Reading the interface of a minibinder for a phage tail tube protein

The target, a tail tube protein from unclassified Caudoviricetes: MAQQRIDINSAGIYQPDSGLTYSFESTYTSDSTRTQDGVGHFTPMFTVEQLGYTATGIPVAEATKILRQIIKGKSFTLHYYSLYYGAWRDDTFYVGKGECEIGTLEDGGETLSSLKFNMTGVNPI

The starting binder, 93 residues long: ESLFERIRRIMEEKLSRDELDEFLDLAFEIFEEALADGDEGRALQYMYQFAAAARIFVAELQEAILAYLERATEEEAREFIREFLRYLRRLRQ

Computed backbone of the complex, before any changes:
Amino acid sequence: MAQQRIDINSAGIYQPDSGLTYSFESTYTSDSTRTQDGVGHFTPMFTVEQLGYTATGIPVAEATKILRQIIKGKSFTLHYYSLYYGAWRDDTFYVGKGECEIGTLEDGGETLSSLKFNMTGVNPI
Amino acid sequence: ESLFERIRRIMEEKLSRDELDEFLDLAFEIFEEALADGDEGRALQYMYQFAAAARIFVAELQEAILAYLERATEEEAREFIREFLRYLRRLRQ
């Protein structure tokens, strides 16, 4: 049976409260004057998966492990359930600027009230 | 070899004329948005969008972009975006 817990870069992480939220982000270029100047060009559209992580009451040590993987602005490998593919799989994701929200320190600095971030796929479906 | 040089070579070797036109139109839109955004901290994000667009056409293009991004700084990514957009603008003249 394949790994059924969410991993980042093949390392187990603190699991989110209710799994990952799932959505799609589609990108296509709007018409440009050059693209439409009578030649009939098509500008292809592509779609990537977007996944949302939320954990409340997460131990600071666990949040630190996650942040060290996602906050550098670089991509990482995520092990996740893809609703589009209907299976657990690995793929490459990144966290965009402003897409990570960090709560407050509690319990003498041992617990973070929340960690929330959105991951955007690098590989179109 | 620079990322720009590697991408041009792969485009020449692997893309048909129609595929090239489509890829370059996508790249133009992505990079025009990057410059219009003005947020210096988002260059890597736009490069990941560029990598996604490249994968639609040729995996080797995406591989080259992702390999570059493993070590690129935000500033290096922004300079690449400016260089590639200048190339695209020259093609449209």

The site on the target includes strand residues T29, M45, F46 and Y94, and loop residues K74, S75, K97 and V122 to P124. Every structure and binding effect here comes from computer prediction, not measurement. Replacements always refer to the binder and are made on the template, the best design so far.

A52S/A53L replaces two helix 3 alanines that rest on target F46. Does it, as a colleague thinks, weaken predicted binding? No, it strengthens it, and becomes the template. S52 adds a hydrogen bond to the target's V122 backbone and touches P124, while L53 covers target M45 as well as F46. Either the new bond or the larger nonpolar surface could be responsible.

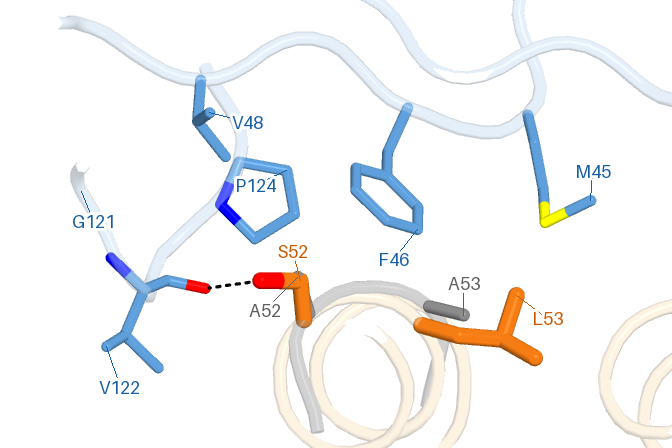
A52S/A53L beside target M45, F46, V122 and P124, with old side chains gray, new ones orange and target residues blue. Only one of the repeated predictions is pictured each time, with dashes for its possible hydrogen bonds; a bond that most other predictions lack is treated as absent in the text.

E29N/L66W alters a helix 2 glutamate that touches target T29 and hydrogen-bonds to S30, and a helix 4 leucine against target V122. Is it predicted to strengthen or weaken binding? To weaken it greatly, leaving no reliable pose. Asparagine may be too short, or tryptophan too bulky.

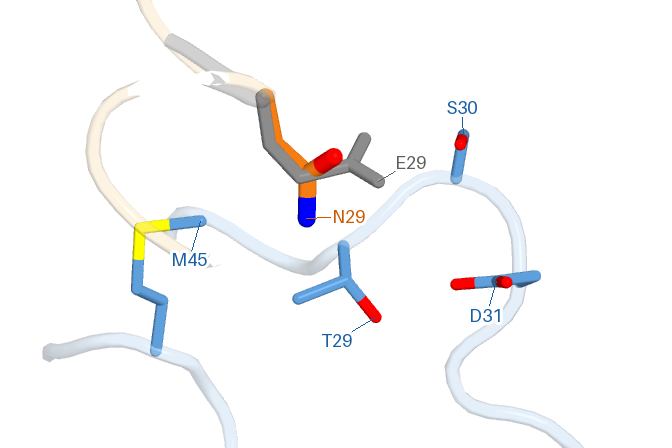
E29N laid onto the template's pose, near target T29, S30 and D31.

Q49E/L53E changes two helix 3 residues lying on target F46, with L53 also meeting target M45. Does it damage the modelled interface? Yes, severely: the binder has no dependable placement. Two negative charges are probably costly to bury against this nonpolar patch.

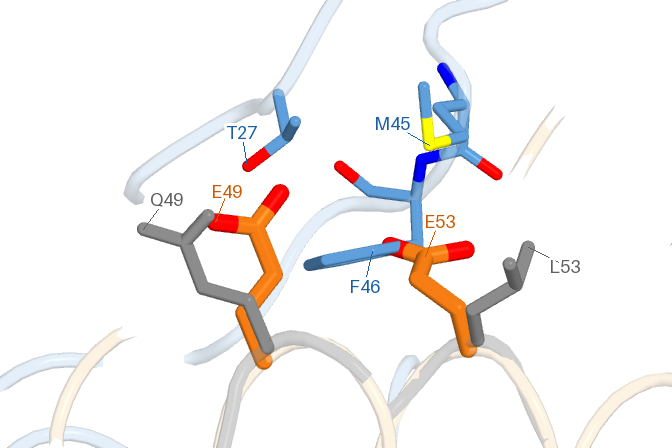
Q49E/L53E laid onto the template's pose, near target T27, M45 and F46.

L53Y/Q62V replaces that same leucine and a helix 4 glutamine hydrogen-bonded to target N123. Is this a stronger or weaker candidate? Much weaker, it seems, with no convincing complex predicted. Tyrosine may crowd the patch, and valine cannot make the glutamine's bond.

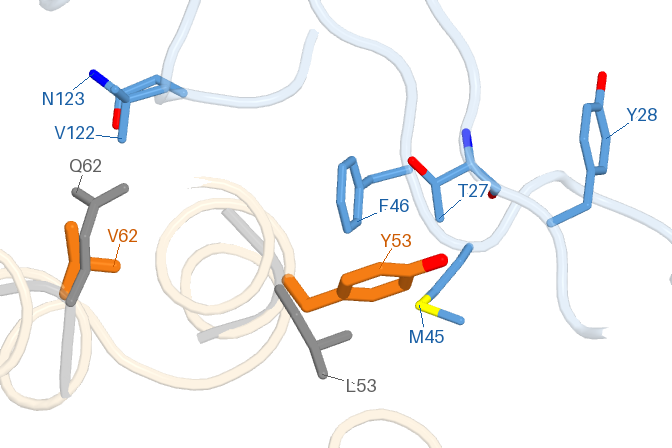
L53Y/Q62V laid onto the template's pose, near target M45, F46 and N123.

L66M changes only the leucine against target V122. What does it do to the computed strength of the complex? It raises it, and this design becomes the template. M66 keeps the contact, while binder L44 and L69 now engage target K74, and binder Q45 meets target Y94. A flexible, unbranched side chain may let the helices settle more closely.

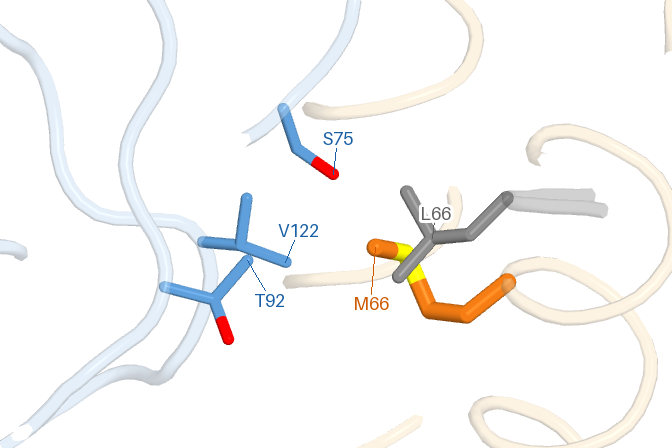
L66M beside target S75, T92 and V122.

M66P/R71P replaces that methionine and a helix 4 arginine that only grazes target K74. Is affinity expected to increase? No, a steep decrease is expected, and no trustworthy pose emerges. Proline lacks the backbone hydrogen that helical bonding needs, so helix 4 probably distorts.

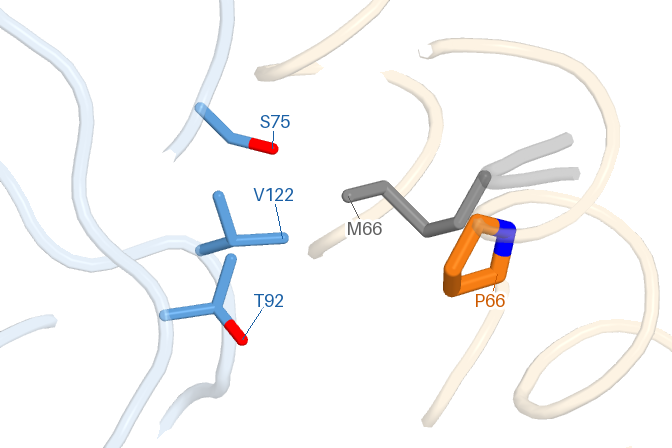
M66P laid onto the template's pose, near target S75, T92 and V122.

E29I/Q62F replaces the residues that hydrogen-bond to target S30 and N123. Is a colleague right to expect poorer binding? Yes, the prediction is far poorer. The binder shifts, with I29 merely brushing target T29 and S30, and F62 lying on target V122. Neither new side chain can hydrogen-bond, which may explain the slip.

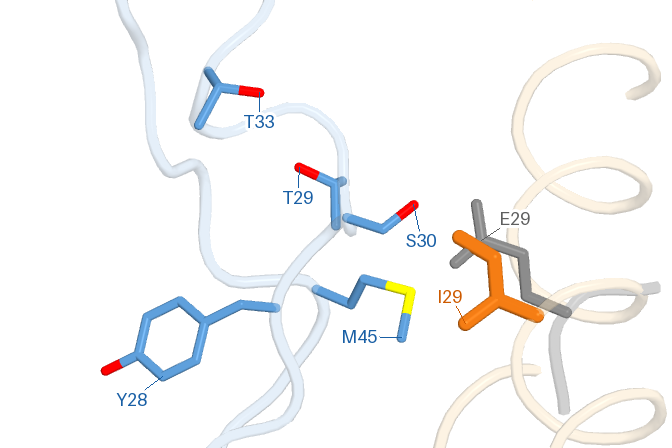
E29I beside target T29, S30 and M45.

L44M changes a helix 3 leucine resting on target K74. Does predicted binding strengthen or weaken? Neither, so the template stays. M44 makes the same contact, and either side chain presumably suits the lysine's hydrocarbon stem.

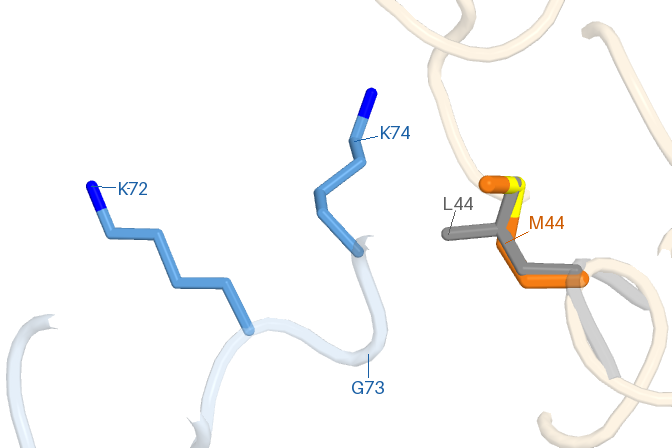
L44M beside target K72, G73 and K74.

E22R/Y48F alters a helix 2 glutamate with no lasting target contact, and a helix 3 tyrosine that touches target K74, S75, Y94 and V122 and hydrogen-bonds to the S75 backbone. Does the modelled interface suffer? No, binding likely holds, though the design is not adopted. R22 also stays clear of the target. F48 loses the bond and the target V122 contact but keeps the rest, suggesting that the ring matters more than its hydroxyl.

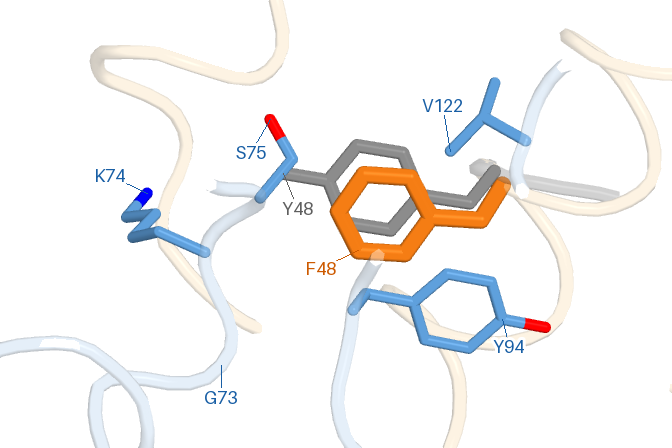
Y48F beside target K74, S75, Y94 and V122.

L26Q/Q49M replaces a helix 2 leucine on target M45 and the glutamine on target F46. Is this a stronger or weaker candidate? Stronger, by prediction, and it becomes the template. Q26 still lies against target M45, while M49 only skims target T27, F46 and Y94. These contacts do not explain the gain.

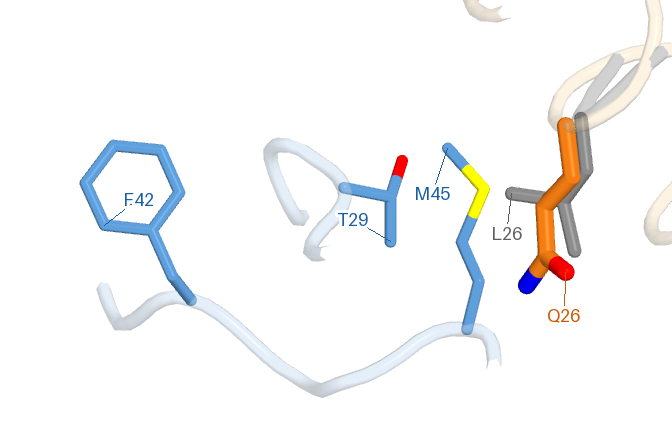
L26Q beside target T29, F42 and M45.

E29V/M66F changes the glutamate that touches target T29 and M45 and bonds to the S30 backbone, along with the methionine on target V122. What happens to the computed strength of the complex? It falls sharply, and the pose becomes uncertain. Valine cannot form that bond, and a rigid ring may fit poorly at position 66.

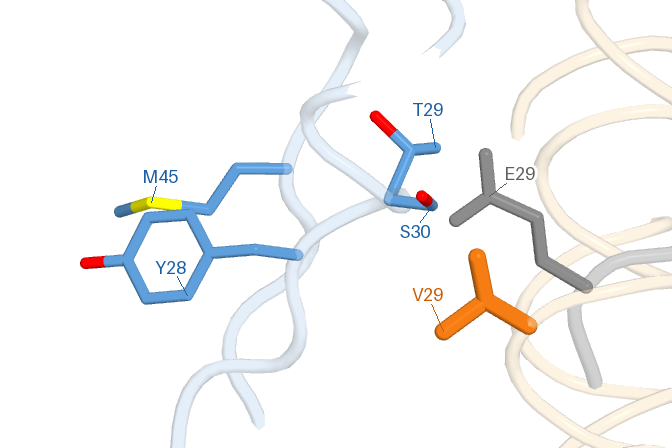
E29V beside target T29, S30 and M45.

Y48P replaces the tyrosine set among target K74, S75, Y94 and V122. Is affinity expected to rise? No, a large drop is expected, with no credible binding arrangement. Proline removes the aromatic ring and probably kinks helix 3 as well.

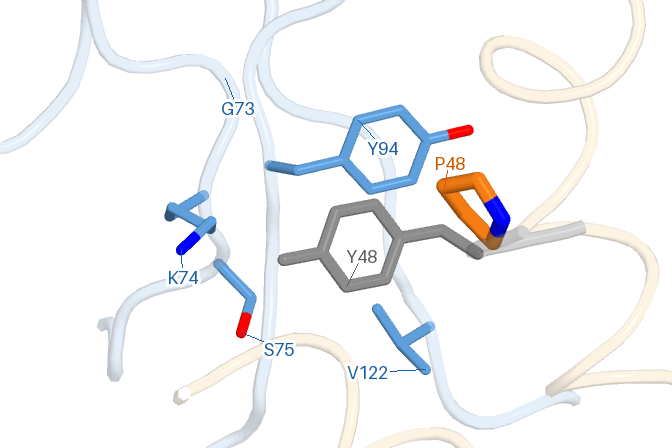
Y48P laid onto the template's pose, near target K74, S75, Y94 and V122.

M66L restores leucine in place of the methionine against target V122. Does it, as a colleague suspects, bind more poorly? Yes, far more poorly in the prediction. L66 still touches target V122, but binder Q45 leaves target Y94 and binder E70 loses its backbone bond to target K74. This agrees with the earlier preference for methionine, although the contacts hardly account for so large a loss.

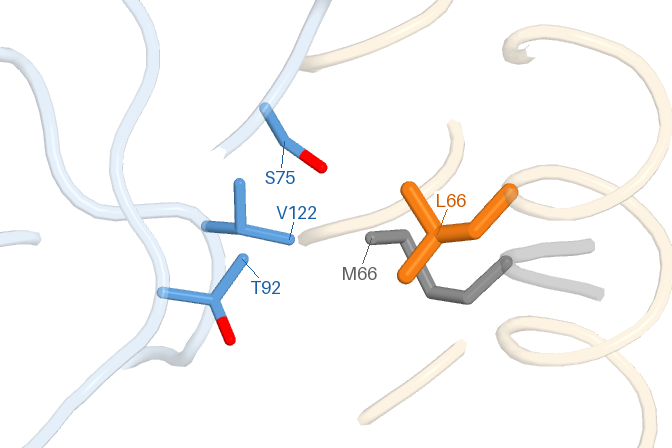
M66L beside target S75, T92 and V122.

R42Y/L44F replaces a loop arginine against target K97 and the leucine against target K74. Is it predicted to strengthen or weaken binding? Neither, and the template is kept. The rings preserve those contacts, with Y42 also reaching target G96 and F44 target G73. This region seems to have room for bulk without rewarding it.

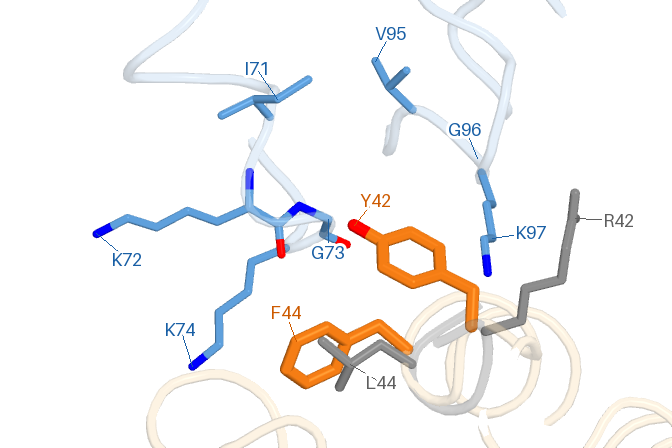
R42Y/L44F beside target G73, K74, G96 and K97.

R42D/E70Q alters the same arginine and a glutamate whose backbone bonds to target K74. Does it harm the modelled interface? No, binding likely holds, and the template is unchanged. D42 touches target K97 and bonds to its backbone, while Q70 has no regular contact and binder L44 and Y48 part from target K74. Gains and losses may cancel.

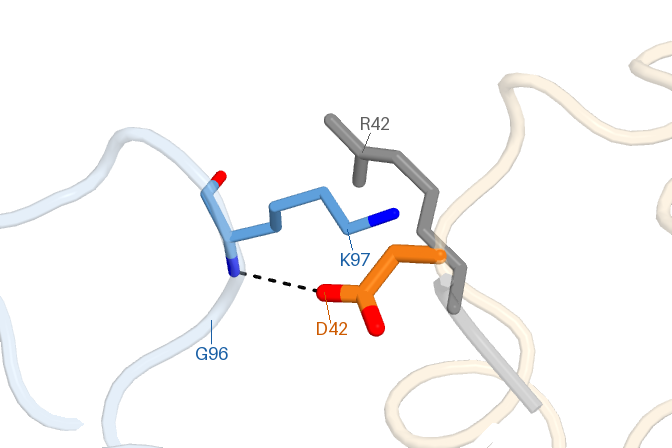
R42D beside target G96 and K97.

E29Q changes only the glutamate at target T29, S30 and M45. Is this a stronger or weaker candidate? It seems equivalent in the prediction, so E29 stays. Q29 keeps those contacts and adds a bond to the target's S30 side chain. Length and hydrogen bonding appear to matter more here than charge.

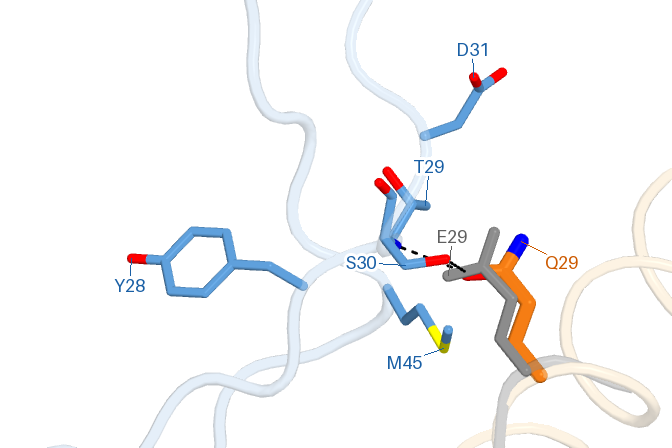
E29Q beside target T29, S30, D31 and M45.

L53A/A72G replaces the leucine on target F46 and a loop alanine whose backbone bonds to target K74. What does it do to the computed strength of the complex? It lowers it greatly, leaving no well-defined pose. Alanine covers less of the aromatic ring, and glycine may loosen the loop. The starting binder finds a pose with A53, so that replacement may not be the whole cause.

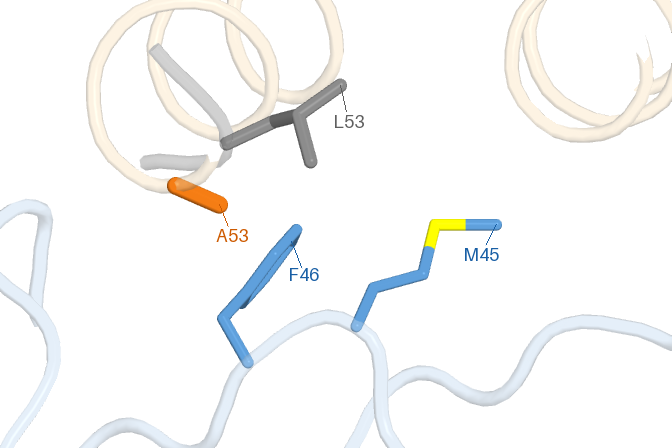
L53A laid onto the template's pose, near target M45 and F46.

The best design carries L26Q/Q49M/A52S/A53L/L66M, has a confidently modelled interface, and is predicted to bind far better than the start: ESLFERIRRIMEEKLSRDELDEFLDQAFEIFEEALADGDEGRALQYMYMFASLARIFVAELQEAIMAYLERATEEEAREFIREFLRYLRRLRQ

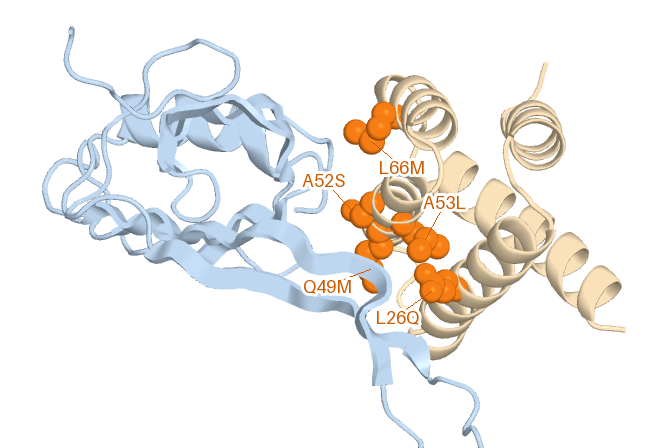
The whole final complex, with the target pale blue, the binder pale orange and side chains that differ from the start as orange spheres.

The predictions favor a binder that covers target F46 and P124 from helix 3, using small, polar S52 to bond with the target's V122 backbone and nonpolar L53 and I56 for packing. Binder position 48 suits an aromatic ring among target K74, S75 and Y94. At position 66, methionine is preferred to leucine against target V122, the one gain traced to a single replacement.

They also favor long polar side chains for hydrogen bonding: glutamate or glutamine at binder position 29 for target S30, and Q62 for target N123. Binder D39 pairs with target K97, and the backbone around the end of helix 4 holds target K74, while binder positions 42 and 44 tolerate variety. Avoid proline in the interface helices. Negative charges over target F46, short or nonpolar residues at 29, and aromatic rings at 53, 62 or 66 also look unfavorable, though each appears only in a paired replacement.